A phenylalanine near the end of a helix is the landmark of this site on the DUF2599 domain-containing protein from Catenibacterium. The starting binder, a 125-residue nanobody, reaches it with all three CDR loops.

Target sequence: MDMLKASIKTYTYNEYFKSVKWITRKGVVSLSITPTSKLYGRTYNNANVLAVHAATAWSLLYKKHKSSSKWKNTASLEAQFNCHVIFAGPNKTPWNIEPHRTETNWAIVVKNFCNP

Starting nanobody: QVQLVESGGGSVQAGGSLRLSCAASGNTFSINVMGWFRQGPGKEREGVASIVTRVGITYYTDSVKGRFTISQDNAKNTIYLQMNSLKPEDTAMYFCAGAQYMYRNVLPVANYDYWGRGTQVTVSS

Predicted structure:
């Protein structure tokens, strides 16, 4: 796995993300993410390749937005993000990740459809 | 190209048990959720049980909780439905289904992209 990850060409922030915006809906703050097809599982047809792109895109997202006063609960946000990459894909965009959520357990995040 | 093949249907007396199998073949990367559905005579197809294959999380419709168990063997790309304490109202054609993505619920028919041909389960009183 590590050798495969090292050989995969990754992309820039703007190549992974069409739009990333802070929004508020009924008092709930979300980081609303519209990905490009470079974050869709079906683009690669390989789970290990998708995982490398997801990790790279997460790092770029984190670096750009972590200083916002709205950013909190980083581990939960990462789980929410990865859940959307795998289970939401193009079928539900934008992907909304919500800083007020504290859940980090992968199975619970997935069971609650990426917004525990 | 995904193919889903069900087996294990048949006839049993009320109170009996059956175990259904569904084998997935082809591009199984595109399957993150699998489920069992049923359609009784004159009824709409309904979700029975679903499993998130990479994680193992299960969901059940209320009428089968405690009686039916969905499980998986990832090495064989196969899911199972163990049906215990069967009732005449469980009589239906049972279908295996698969999906890459999920949205808010994994029991609705509309969530699923791939379907098997079905296997008949008949429960006599």
């Amino acid at each position: 796995m590590d050798m495969l990850k090292a050989s995969i060409k990754t992309y820039t922030y703007n190549e992974y993300f069409k739009s990333v915006k802070w929004i508020t809906r009924k008092g709930v703050v979300s980081l609303s993410i519209t990905p490009t097809s470079k974050l869709y599982g079906r683009t690669y047809n390989n789970a290990n390749v998708l995982a490398v792109h997801a990790a790279t895109a997460w790092s770029l997202l984190y670096k750009k937005h972590k200083s916002s006063s709205k950013w909190k609960n980083t581990a939960s946000l990462e789980a929410q993000f990865n859940c959307h990459v795998i289970f939401a894909g193009p079928n539900k965009t934008p992907w909304n990740i919500e800083p007020h959520r504290t859940e980090t357990n992968w199975a619970i995040v997935v069971k609650n459809f990426c917004n525990p | 190209q995904v193919q889903l093949v069900e087996s294990g249907g048949g006839s049993v007396q009320a109170g009996g048990s059956l175990r259904l199998s569904c084998a997935a073949s082809g591009n199984t990367f595109s399957i993150n959720v699998m489920g069992w559905f049923r359609q009784g005579p004159g009824k709409e197809r309904e979700g029975v049980a679903s499993i998130v294959t990479r994680v193992g999380i299960t969901y059940y419709t209320d009428s089968v909780k405690g009686r039916f168990t969905i499980s998986q063997d990832n090495a064989k790309n196969t899911i199972y439905l163990q049906m215990n304490s069967l009732k005449p109202e469980d009589t239906a054609m049972y279908f295996c289904a698969g999906a890459q993505y999920m949205y808010r619920n994994v029991l609705p028919v509309a969530n699923y992209d791939y379907w098997g041909r079905g296997t008949q389960v008949t429960v006599s009183s």

All structures and binding effects here are computed with a model, and none is measured. Numbering runs sequentially along each chain, without an antibody scheme.

That phenylalanine is the target's F87. To one side, the nanobody's CDR1 meets target residues N45 to A47. To the other, CDR2 lies along the target's A107, V110, K111 and F113, while CDR3 follows the target from I86 to K92. Each candidate edits the nanobody and is compared with the parent, the best design up to that point.

The first candidate is F29→R/Y59→P. In CDR1, F29 rests against the target's N45, N46 and A47; in CDR2, Y59 hydrogen-bonds to the target's K111 backbone and touches its F113. Predicted binding is much weaker, and the model cannot place the nanobody reliably. Both aromatic rings are gone and proline may distort the strand, so either edit could be responsible.

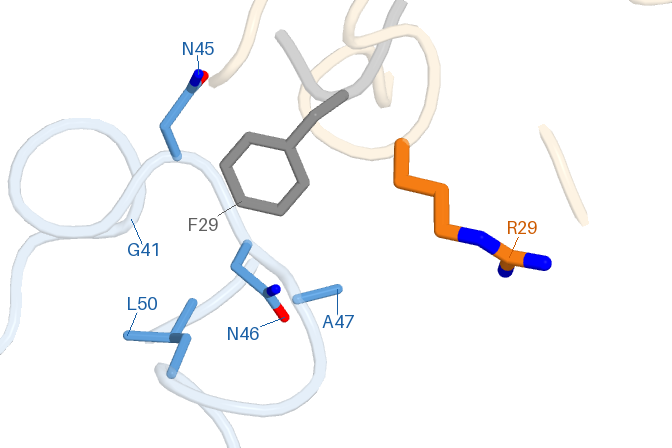
F29→R beside target G41, N45, N46, A47 and L50, with the old side chain gray, the new one orange and target residues blue. In every panel, a dashed line is a polar contact in that particular model; some don't hold up in repeat predictions, and the text doesn't count them.

Y59→W/M102→L changes the same tyrosine along with a CDR3 methionine, which touches the target's F87, V110 and F113 and shares a backbone hydrogen bond with F87. The modelled interaction gets stronger, and this becomes the parent. W59 keeps the contact with F113 but loses the bond to K111; L102 keeps the backbone bond and both phenylalanines but leaves V110. A broader ring and a less flexible side chain may suit this greasy patch, though their contributions cannot be separated.

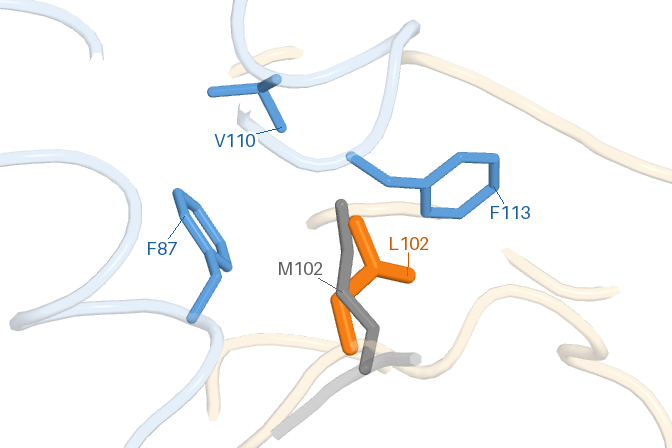
M102→L with target F87, V110 and F113.

Next comes F29→L/L102→I, where F29 lies against the target's N45 and N46, and L102 against its F87 and F113. The pair is predicted to destabilize the complex greatly, leaving no dependable binding geometry. Both replacements are hydrophobic, which suggests that shape matters at one or both positions.

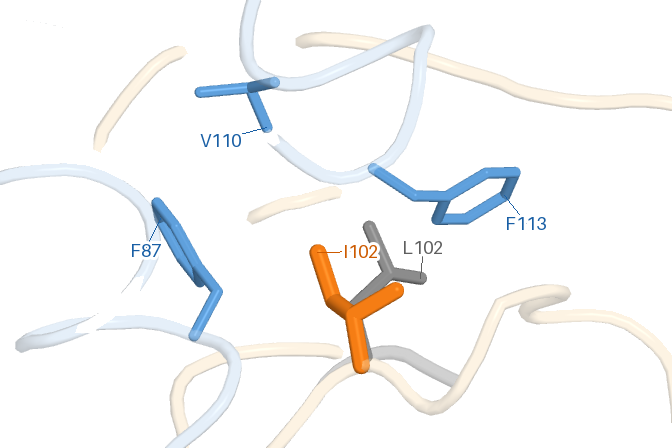
L102→I with target F87, V110 and F113.

W59→I/L102→S replaces two residues that touch the target's F113, the leucine also meeting F87. Predicted binding is far weaker, and the nanobody's position becomes uncertain. Trading a large ring and a leucine for a smaller aliphatic group and a hydroxyl probably leaves the phenylalanines poorly covered.

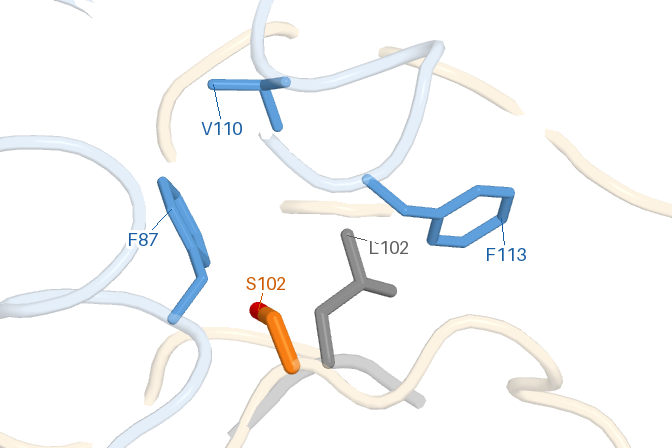
L102→S with target F87, V110 and F113, the variant overlaid on the parent's pose.

Y103→R changes a CDR3 tyrosine that hydrogen-bonds to the target's N91 and leans on N91 and K92. The modelled interaction is essentially unchanged, and the parent stays. Arginine still touches N91 but gives up the hydrogen bond and K92, while the nanobody's F29 regains the target's A47. The tyrosine's particular contacts appear dispensable.

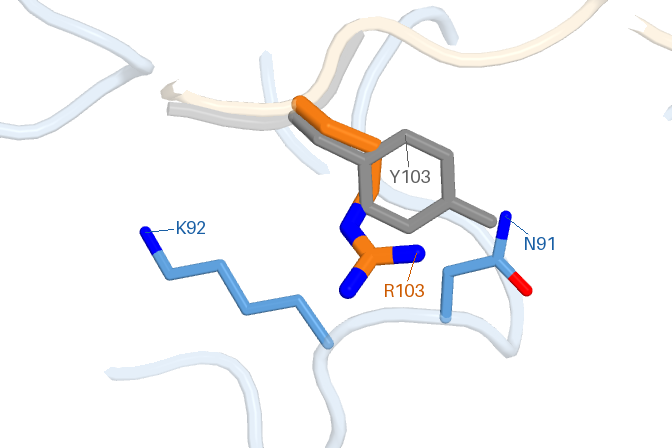
Y103→R with target N91 and K92.

R54→S edits a CDR2 arginine that has no consistent contact with the target. This is predicted to stabilize the complex and is carried forward. The serine only grazes the target's F87, and the nanobody's F29 picks up the target's G41 and A47. These small changes hardly explain the gain, though shedding a bulky positive side chain near a site bordered by lysines and arginine may help.

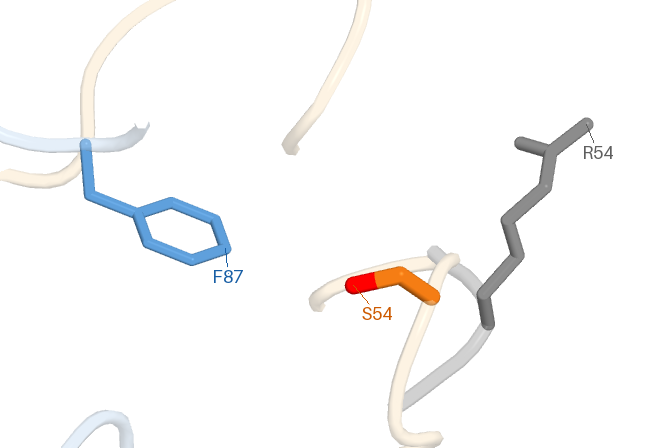
R54→S with target F87.

In S30→R/V106→T, the CDR1 serine has no lasting target contact and the CDR3 valine just brushes the target's F113. Predicted binding is stronger, so both edits join the parent. R30 lies along the target's R42 and hydrogen-bonds to N45 and to the backbone of R42 and Y44. T106 remains marginal, and the nanobody's N27 loses its bond to N45. Arginine's reach and hydrogen-bond donors are the likelier source of the gain, but the edits come together.

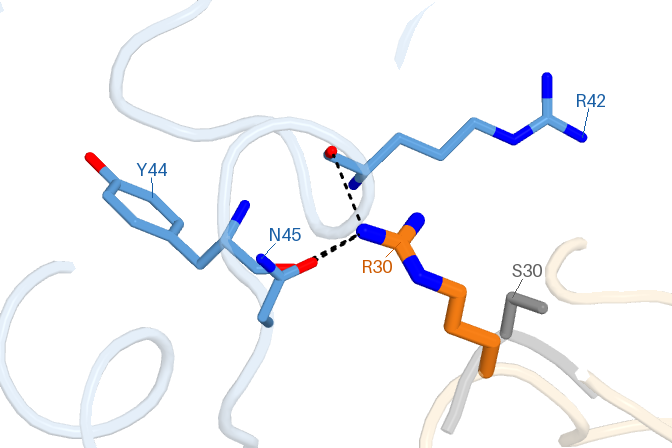
S30→R with target R42, Y44 and N45.

V55→G removes a CDR2 side chain that sits against the target's A107. The modelled interaction gets much weaker. Glycine makes no sustained contact, and the nanobody's R104 now lies near the like-charged target K92. The valine probably seals this edge of the interface, and glycine may also loosen the loop.

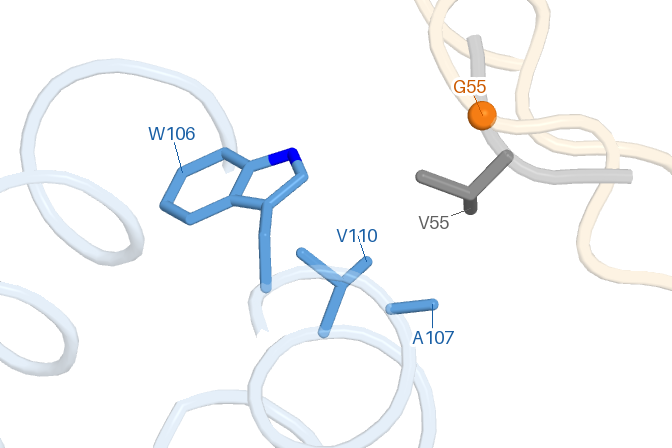
V55→G with target W106, A107 and V110.

Y103→R/P108→G combines two CDR3 edits. The tyrosine bonds to the target's N91 and touches K92, while the proline makes no regular contact. Together they are predicted to stabilize the complex, and both are kept. R103 now hydrogen-bonds to the backbone of the target's F87 and A88, despite lying against the positive K92; G108 stays clear of the target. Since Y103→R alone was neutral in an earlier parent, glycine or the intervening edits may let the arginine reach the carbonyls at the helix end.

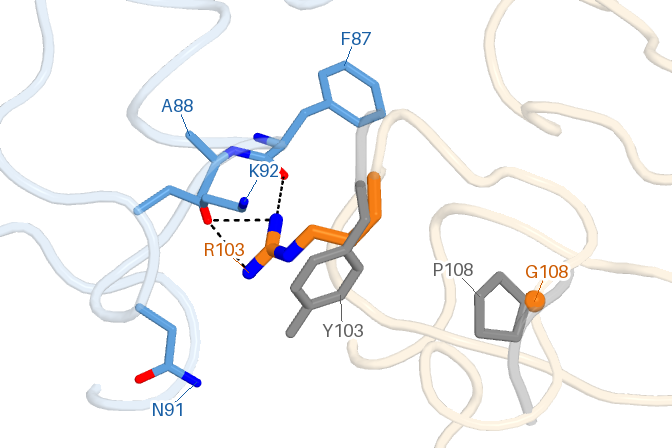
Y103→R/P108→G with target F87, A88, N91 and K92.

N27→S shortens a CDR1 residue that by now only skims the target's N45. Predicted binding holds about level, and the edit is not adopted. Serine has no persistent contact, which probably costs little because the nanobody's R30 already engages N45 in the parent.

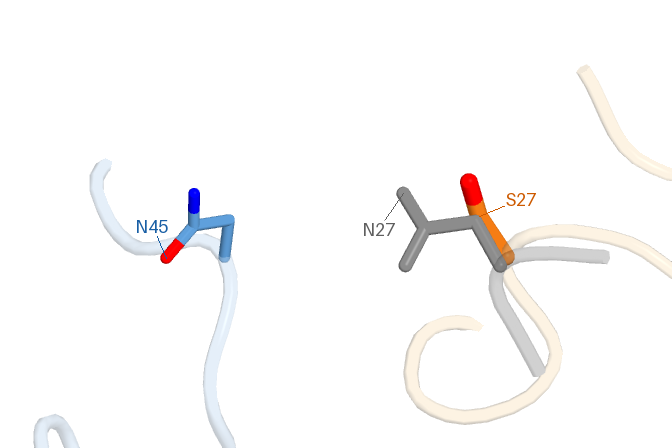
N27→S with target N45.

Y101→D replaces a CDR3 ring that spans the target's I86 through P90. Predicted binding is weaker. Aspartate forms a salt bridge with the target's R42 but retains only A88 from the old stretch, and the nanobody's R103 loses its bond to the F87 backbone. An exposed charge pair apparently cannot replace broad contact across the turn.

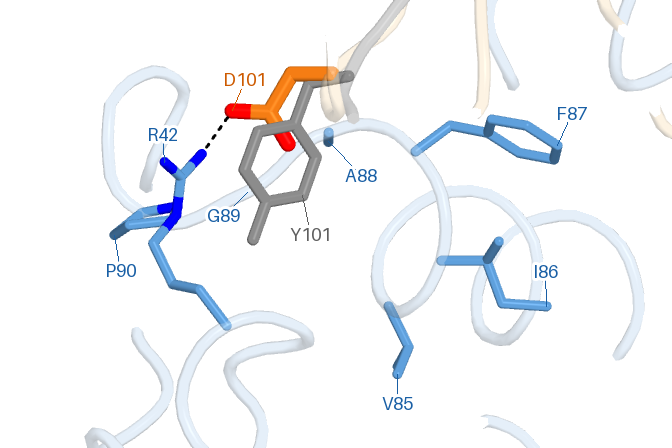
Y101→D with target R42 and V85 through P90.

N32→Y/R104→Q alters a CDR1 residue touching the target's F87 and a CDR3 residue touching its F113. The modelled interaction gets far weaker. Both replacements keep those partners, but the nanobody's V55 comes away from the target's A107. The larger tyrosine might push CDR2 aside, although the contacts do not settle which edit is responsible.

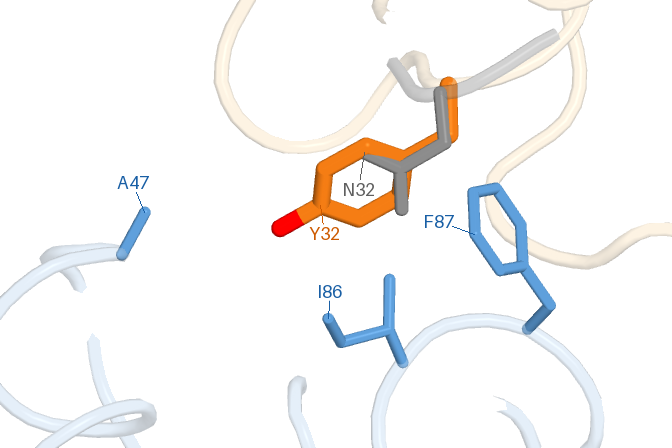
N32→Y with target A47, I86 and F87.

F29→V/Y101→Q swaps the ring against the target's N45, N46, A47 and L50 and the ring across its I86 to P90. This is predicted to destabilize the complex severely, and no trustworthy arrangement emerges. Neither replacement offers a broad flat face, so two neighbouring anchors are probably compromised at once.

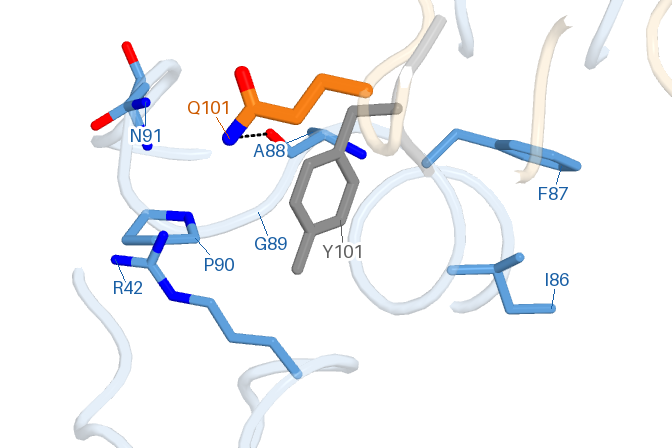
Y101→Q with target R42 and I86 through N91.

In V52→W/L102→V, the CDR2 valine touches the target's F87 and V110, and the leucine its F87 and F113. Predicted binding is much weaker, with the model unsure where the nanobody sits. Tryptophan may be too large for this central position, and valine may be too short to stand in for leucine.

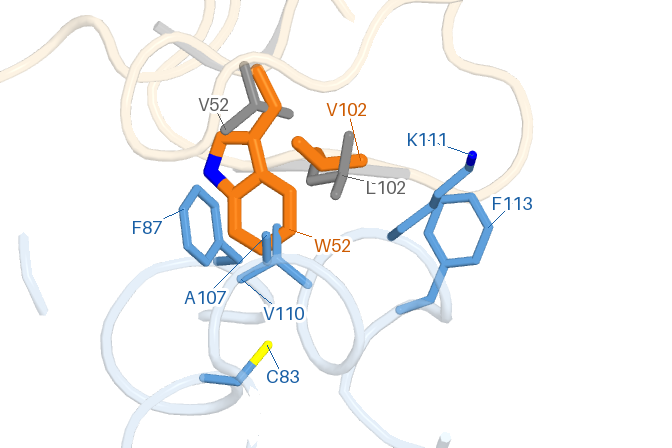
V52→W/L102→V with target C83, F87, A107, V110, K111 and F113, the variant overlaid on the parent's pose.

L102→I now appears alone, at the position that meets the target's F87 and F113 and bonds to the F87 backbone. The modelled interaction gets weaker. Isoleucine preserves those contacts, yet the nanobody's V55 leaves the target's A107 and its R103 loses the bond to F87; a new bond from R30 to the target's G41 backbone does not compensate. Branching next to the backbone probably shifts how the nanobody sits. The milder loss here hints that F29→L contributed to the earlier pair's result, although the parent differed.

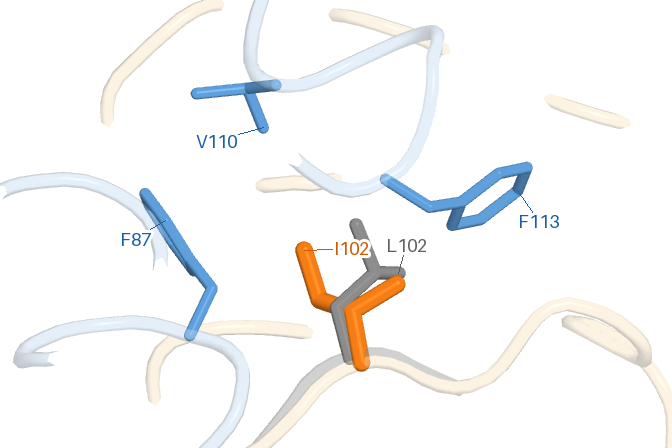
L102→I with target F87, V110 and F113.

R30→S/L102→I pairs that same leucine edit with removal of the arginine bonded to the target's N45 and R42 backbone. Again, predicted binding is weaker than the parent's. Serine scarcely reaches N45, isoleucine keeps the leucine's partners, and the nanobody's V55 and R103 lose the same contacts as before. Because L102→I alone is also unfavorable, the arginine's own worth remains unclear.

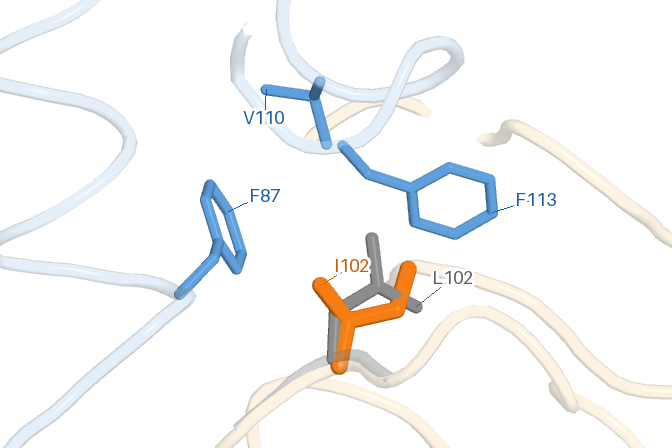
L102→I, as part of the paired edit, with target F87, V110 and F113.

F29→H/I57→W changes the ring against the target's N45 to A47 and L50, plus a CDR2 isoleucine against its A107, V110 and K111. The pair is predicted to destabilize the complex greatly, and the model finds no convincing placement. Histidine is smaller and more polar than phenylalanine, while tryptophan may crowd the helix; either could account for the loss.

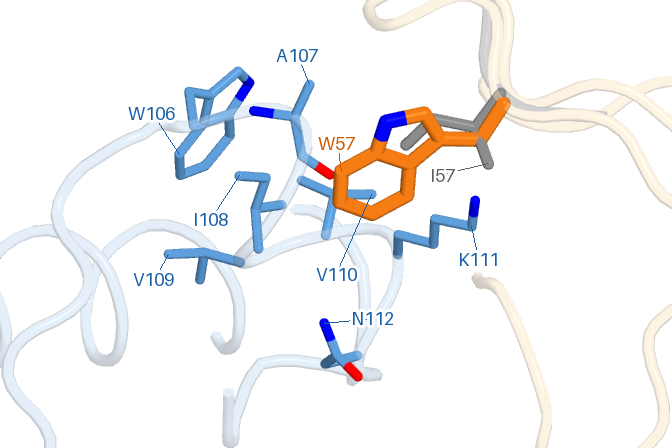
I57→W with target W106 through N112, the variant overlaid on the parent's pose.

The best design overall carries S30→R/R54→S/Y59→W/M102→L/Y103→R/V106→T/P108→G. Its predicted binding is much stronger than that of the starting nanobody, and its interface is modelled with confidence.

Final nanobody: QVQLVESGGGSVQAGGSLRLSCAASGNTFRINVMGWFRQGPGKEREGVASIVTSVGITWYTDSVKGRFTISQDNAKNTIYLQMNSLKPEDTAMYFCAGAQYLRRNTLGVANYDYWGRGTQVTVSS

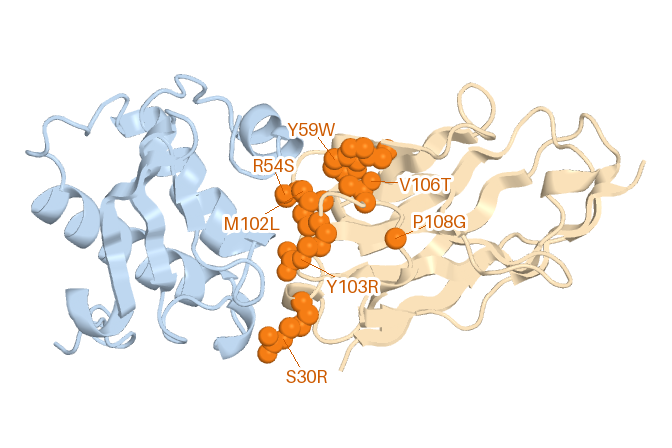
The final complex, with the target pale blue, the nanobody pale orange and the side chains that differ from the start as orange spheres.

The predictions favor a close hydrophobic fit around the target's F87, V110 and F113, with hydrogen bonds to the backbone at F87 and A88. On the nanobody, that means leucine rather than isoleucine at 102, a broad ring at 101 across the turn, and valine at 55 against the target's A107. These preferences have the firmest support, from single edits, as does serine over arginine at 54.

Paired edits suggest keeping the nanobody's F29 against the target's N45 to L50, an aromatic residue at 59 beside the target's F113, and modest side chains at 32, 52 and 57. At the rim, the favored combinations put arginines at 30 and 103, where they reach target backbone, the latter alongside G108. Position 27 tolerates a smaller residue. The predictions disfavor branching next to the backbone at 102, glycine at 55 and trading the ring at 101 for a salt bridge, and, less certainly, replacing F29 or adding bulk near the target's F87 and V110.